# Fitting a minibinder to a bacterial DUF4325 protein

How can a helical binder cover greasy side chains while also satisfying the polar groups beside them? This site on a bacterial DUF4325 domain-containing protein poses that problem, mixing methionines and aromatic rings with acidic residues and accessible backbone. All structures and binding outcomes here are computed predictions, and none comes from an experiment.

Target: MKFHVTIDVAADTGTRMDAEAGGPGPFIGHIVQRFRPAAFYVALDRRTMFLVIDFQGENEMGEFMAYISSRFDTYPVMTAVSDGAGFAAIAAHIRATVPGAP

Starting binder, 68 residues: SEEEKKERMLAYVGAMNALQEARKEGKISDATFKKFRKYLLEAFFNGASAAFFTRLLRYFRRILRRKQ

Modelled complex:
Amino acid sequence: MKFHVTIDVAADTGTRMDAEAGGPGPFIGHIVQRFRPAAFYVALDRRTMFLVIDFQGENEMGEFMAYISSRFDTYPVMTAVSDGAGFAAIAAHIRATVPGAP
Amino acid sequence: SEEEKKERMLAYVGAMNALQEARKEGKISDATFKKFRKYLLEAFFNGASAAFFTRLLRYFRRILRRKQ
Repeated sequence: MKFHVTIDVAADTGTRMDAEAGGPGPFIGHIVQRFRPAAFYVALDRRTMFLVIDFQGENEMGEFMAYISSRFDTYPVMTAVSDGAGFAAIAAHIRATVPGAP
Repeated sequence: SEEEKKERMLAYVGAMNALQEARKEGKISDATFKKFRKYLLEAFFNGASAAFFTRLLRYFRRILRRKQ
């Protein structure tokens, strides 16, 4: 199941992470290696990360949430998402069931 | 089943999103937020059902509607 993930990093946490050896690099490296996100962006103008992660199951999602909770005081905002093919199927179903549809 | 796992994941995410919103709107303290976050994480690892998280979601949405 795919999730779009937004992580806002509190200023004190970000300052602490910047001061660690390698800065945020080891954290970013761990996320990429362990969770293999389909997309991972770091905002240039604020302390925010944007990810798309295809969790292979409950255990991987649980591990991710536990890891983020151990490093940050904030909660990731997560939204279940689908690709365009999945959305196209939903849209076709709606057209077939909406009154007045051809 | 895979459908039950997906429902559990979605229900958990919904409850956690509502909890975060309650914190952001000042309806709960940071200390209360951290207690609930720990509780939800532990419940998820302990196999709590989609229904359990749906009940928590309803509770957090009730908090969000309070005028305080």

The binder meets the target with its first two helices. Each mutant changes one binder residue and is compared with the working design, the best so far. A mutation carries forward only if it improves the prediction.

## 1. Asn17→Tyr

Problem: Asn17, in helix 1, hydrogen-bonds to the backbone of target Met78. What happens with an aromatic ring here?

Solution: The mutant is predicted to bind worse, and Asn17 stays. No reliable binding pose emerges. Tyrosine probably cannot place its distant hydroxyl where the short amide meets the backbone.

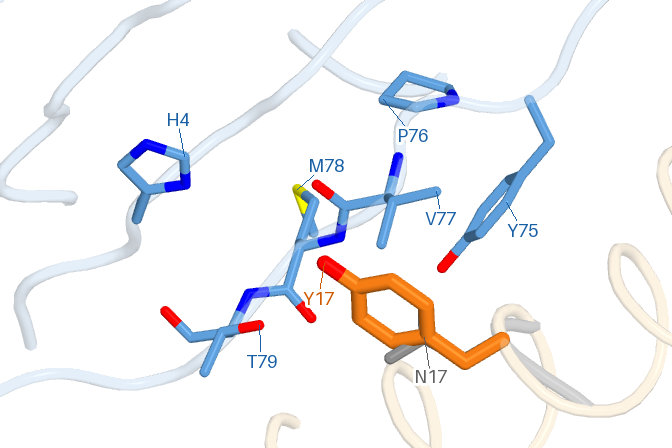
Asn17→Tyr overlaid on the working design's pose near target Val77 and Met78, with the old side chain gray, the new one orange and target residues blue. Dashes in these pictures mark polar contacts in a single prediction; a bond that most other predictions lack is treated as absent in the text.

## 2. Lys5→Met

Problem: Lys5, early in helix 1, rests against target Glu58. Does removing its charge matter?

Solution: Predicted binding is essentially unchanged. Methionine touches target Gly57 as well as Glu58, so the lysine's charge seems to contribute little.

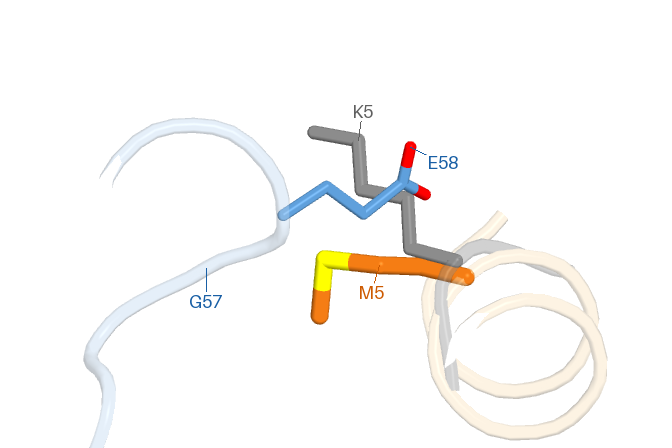
Lys5→Met beside target Gly57 and Glu58.

## 3. Lys6→Arg

Problem: Lys6, in helix 1, lies against target Met1. How does another positive side chain compare?

Solution: The two are expected to give similar affinity. Arginine keeps the Met1 contact, plausibly because both residues offer a long hydrocarbon stem.

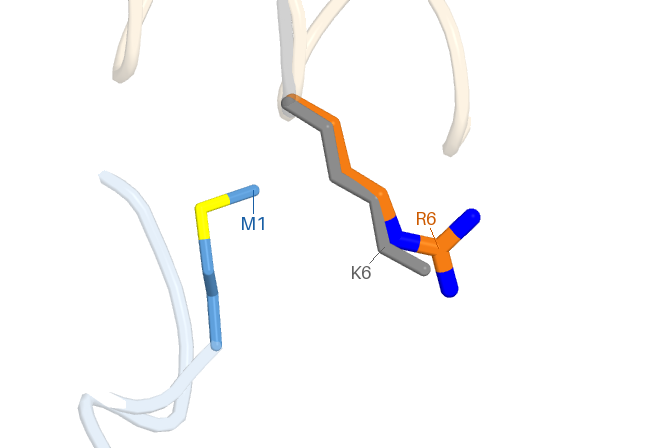
Lys6→Arg beside target Met1.

## 4. Gln20→Trp

Problem: Gln20, farther along helix 1, touches target Tyr75. What does a large ring system do here?

Solution: The mutant is predicted to bind about as well as the working design. Tryptophan reaches target Val77 as well as Tyr75, suggesting that there is room for bulk but little reward for it.

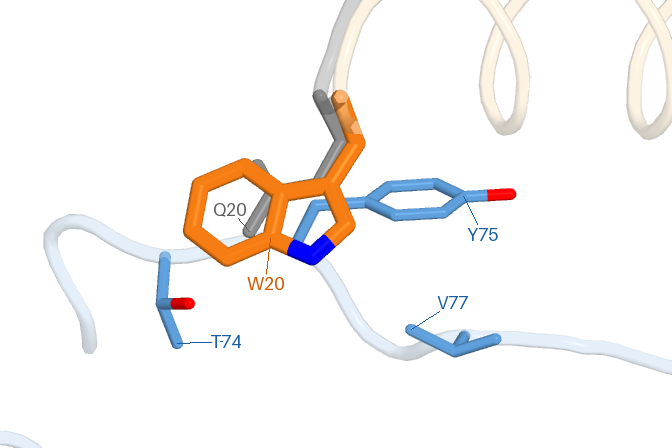
Gln20→Trp near target Thr74, Tyr75 and Val77.

## 5. Lys24→Met

Problem: Lys24, in helix 1, only grazes target Asp8 and Val77. How does a nonpolar replacement fare?

Solution: Expected affinity hardly moves. Methionine finds no lasting partner, although binder Phe33 gains contact with target Thr74. Position 24 appears peripheral.

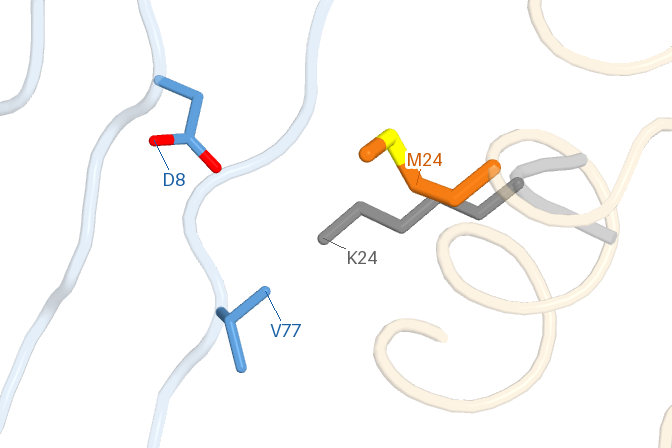
Lys24→Met with target Asp8 and Val77.

## 6. Val13→Asn

Problem: Val13, midway along helix 1, nestles among target Phe3, Met61 and Met78. What follows from substituting a similarly sized amide?

Solution: The mutation is expected to reduce affinity and is dropped. The mutant cannot be placed on the target with confidence. An amide in this oily hollow would likely give up water without finding replacement hydrogen bonds.

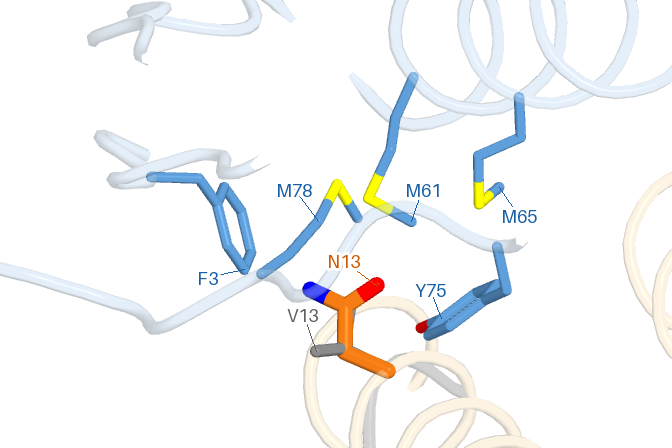
Val13→Asn overlaid on the working design's pose among target Phe3, Met61 and Met78.

## 7. Lys5→Gln

Problem: Lys5 still sits against target Glu58. How does a neutral, polar side chain compare?

Solution: No appreciable change in binding is predicted. Glutamine keeps the contact, while binder Arg37 loses touch with target Ser69. Again, the charge at position 5 looks dispensable.

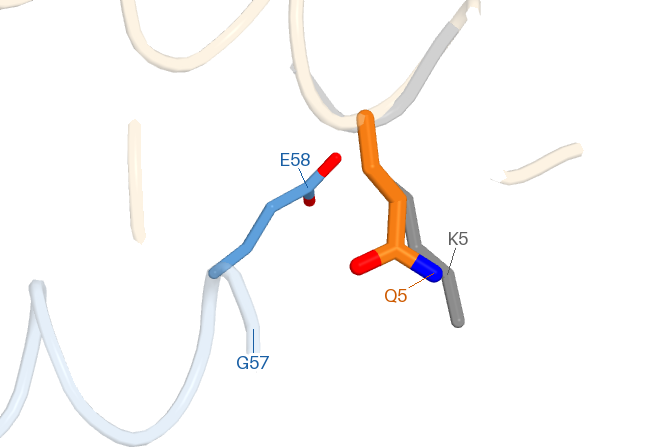
Lys5→Gln near target Gly57 and Glu58, with the old binder overlaid on the new pose.

## 8. Phe33→Met

Problem: Phe33, in helix 2, leans on target Tyr75. What happens when a flexible chain replaces its ring?

Solution: Predicted affinity stays about level. Methionine makes no persistent target contact. Binder Arg37 gains a salt bridge with target Asp73 but leaves Ser69, and binder Leu41 parts from target Met65. Either these shifts offset one another or the ring contributes little.

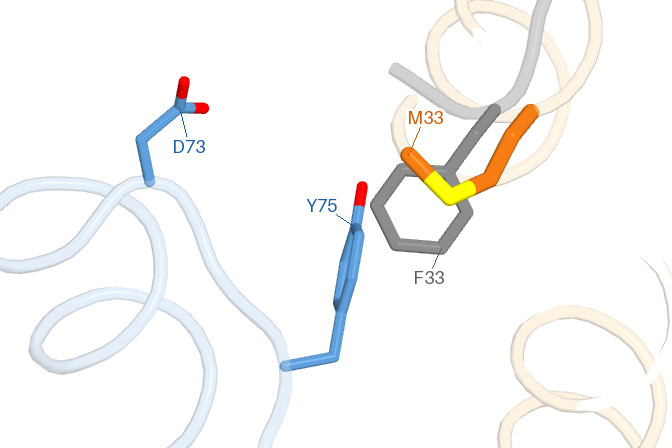
Phe33→Met near target Asp73 and Tyr75.

## 9. Met16→Asn

Problem: Met16, in helix 1, lies against target Tyr75. What does a shorter, polar residue do here?

Solution: This mutant is predicted to bind better and becomes the working design. Asn16 still touches Tyr75 and now hydrogen-bonds to it. Tyrosine offers a polar partner as well as a ring, which may explain why an amide suits this position but not the oily surroundings of position 13.

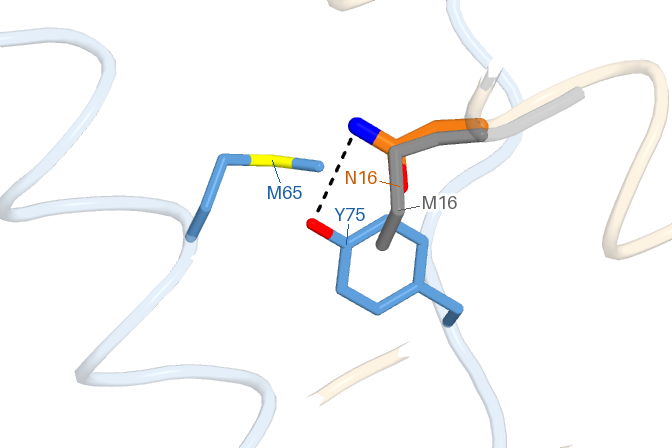
Met16→Asn near target Met65 and Tyr75.

## 10. Arg8→Ala

Problem: Arg8, in helix 1, forms a salt bridge with target Glu58. What is the effect of trimming it to a methyl group?

Solution: Alanine is expected to reduce affinity, so Arg8 remains. The mutant's pose is uncertain. Alanine cannot pair with a carboxylate, so Arg8, rather than Lys5, is probably the charge partner that matters for Glu58.

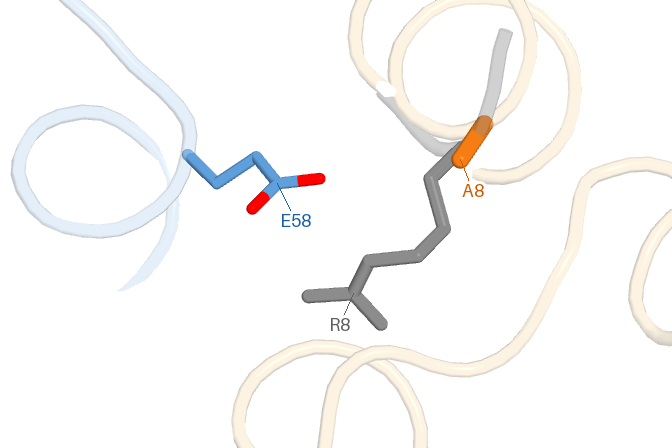
Arg8→Ala with target Glu58.

## 11. Asn17→Glu

Problem: Asn17 provides the hydrogen bond to target Met78's backbone. How does an acidic side chain fare in its place?

Solution: The mutant is predicted to bind far worse and is discarded. It yields no trustworthy pose. Glutamate is longer, charged and unable to donate a hydrogen bond. Together with the tyrosine result, this suggests that the position needs the reach and geometry of a small amide.

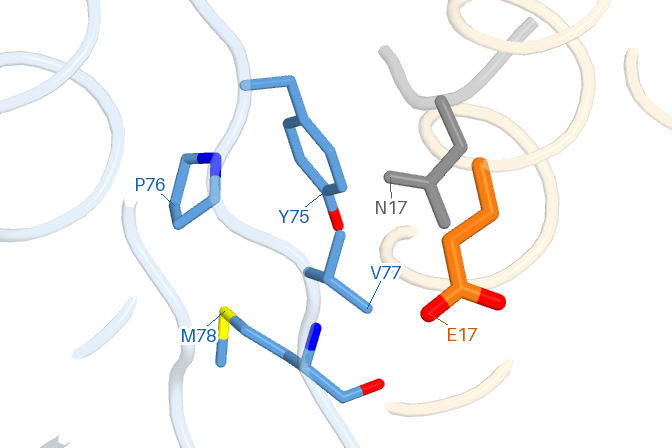
Asn17→Glu with target Tyr75, Pro76, Val77 and Met78.

## 12. Met9→Arg

Problem: Met9, in helix 1, fits against target Gly57, Glu58 and Met61. What does a positive charge do in this mixed setting?

Solution: A large reduction in affinity is expected, and Met9 stays. No dependable arrangement of the complex is found. Despite the nearby glutamate, arginine would probably push a bulky charged group into space suited to nonpolar packing.

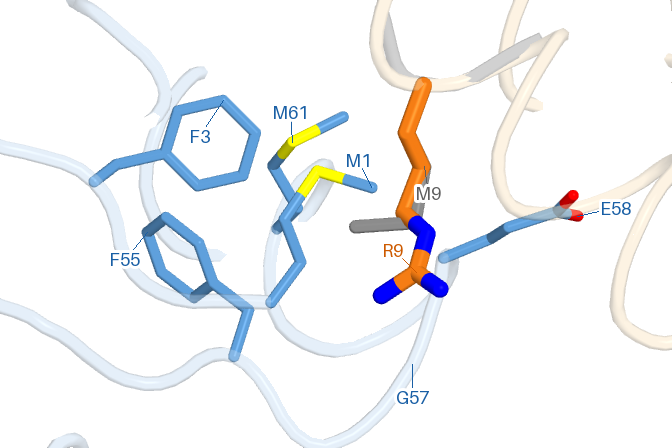
Met9→Arg among target Phe3, Gly57, Glu58 and Met61.

## 13. Arg37→Ala

Problem: In the working design, Arg37 of helix 2 hydrogen-bonds to the backbone of target Phe72, Asp73 and Thr74, and presses against Asp73 and Tyr75. What happens when it is cut back to alanine?

Solution: The mutation is expected to enhance affinity greatly, and it joins Asn16 in the working design. Ala37 touches only target Tyr75. Binder Met9 gains contact with target Phe3, while binder Asn16 no longer nestles against Tyr75.

The lost hydrogen bonds would suggest the opposite result, so contacts alone do not explain it. Perhaps immobilizing arginine and stripping away its water costs more than those bonds repay, or alanine lets the helices settle more comfortably.

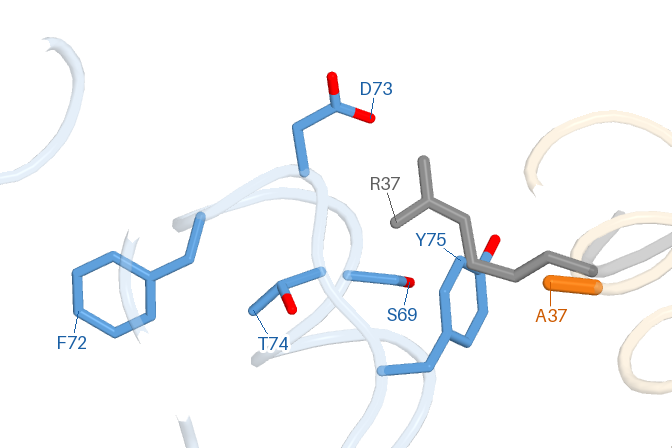
Arg37→Ala near target Phe72, Asp73, Thr74 and Tyr75.

## 14. Gln20→Asn

Problem: Gln20 now hydrogen-bonds to the backbone of target Tyr75 and touches both Tyr75 and Val77. What does shortening it by one carbon do?

Solution: The mutant is predicted to bind better, so Asn20 enters the working design. It keeps the backbone bond and the Val77 contact but stops leaning on Tyr75. Since tryptophan was tolerated earlier, crowding is an unlikely explanation. The shorter amide may instead make the same bond with less flexibility to lose.

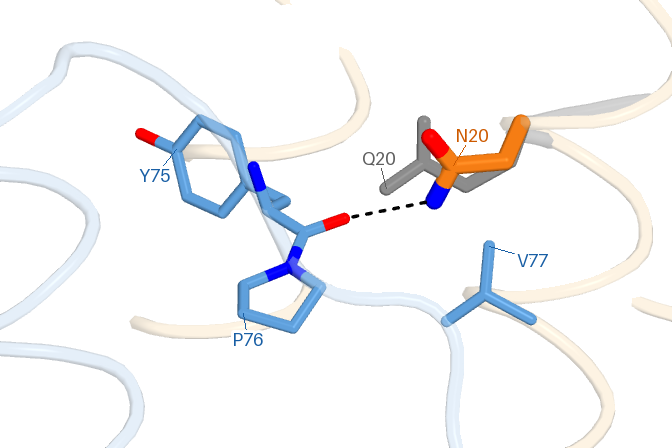
Gln20→Asn beside target Tyr75, Pro76 and Val77.

## 15. Arg61→Lys

Problem: Binder Arg61, in helix 3, has no regular contact with the target. Does swapping it for lysine matter?

Solution: Predicted binding remains much the same. Lysine also stays clear of the target and preserves the charge, so the interface presumably feels little difference.

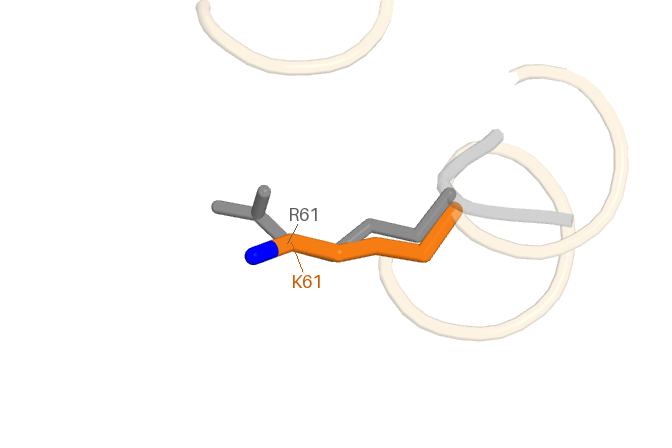
Arg61→Lys, with no target residue close enough to be drawn.

## 16. Lys5→Ser

Problem: Lys5 continues to rest on target Glu58. How does a small hydroxyl-bearing residue compare?

Solution: Expected affinity is comparable, and Lys5 is retained. Serine hydrogen-bonds to Glu58, but water may compete readily for that bond. As with methionine and glutamine, the position appears indifferent.

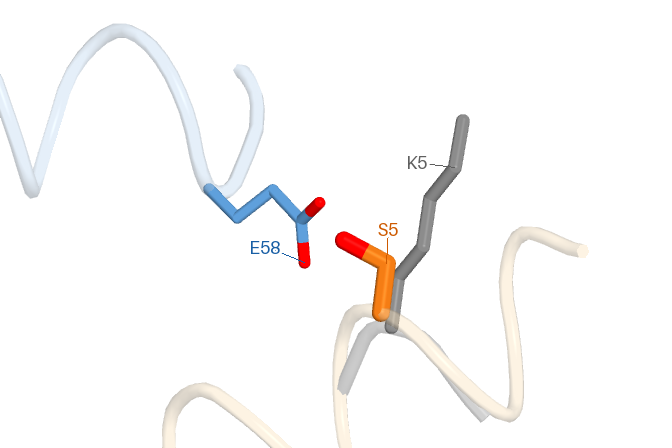
Lys5→Ser beside target Glu58.

## What this target wants from a binder

The best design combines Met16→Asn, Arg37→Ala and Gln20→Asn. It is predicted to bind far better than the starting binder, with a confidently modelled interface.

Final binder: SEEEKKERMLAYVGANNALNEARKEGKISDATFKKFAKYLLEAFFNGASAAFFTRLLRYFRRILRRKQ

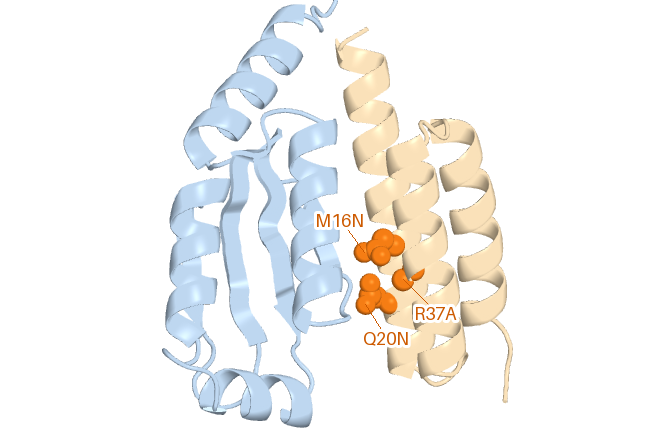
The whole final complex, with the target pale blue, the binder pale orange and the side chains that differ from the start as orange spheres.

The predictions favor nonpolar side chains at binder positions 9 and 13, covering the target patch around Phe3, Met61 and Met78, and an arginine at position 8 to pair with target Glu58. Binder Leu10, Tyr12, Leu41, Phe44 and Phe45 extend the modelled packing, although no mutant tests them.

Along target Tyr75 to Met78, the predictions favor short, neutral amides. In the final model, binder Asn16, Asn17 and Asn20 hydrogen-bond to the target backbone at Pro76, Met78 and Tyr75, respectively. At binder position 37, beside that tyrosine, small alanine is strongly preferred to arginine. Binder positions 5, 6, 24, 33 and 61 tolerate the replacements tried.

The changes to avoid, by these predictions, are a charge at position 9, a polar group at 13, a bulky or acidic residue at 17, and loss of the salt bridge at 8.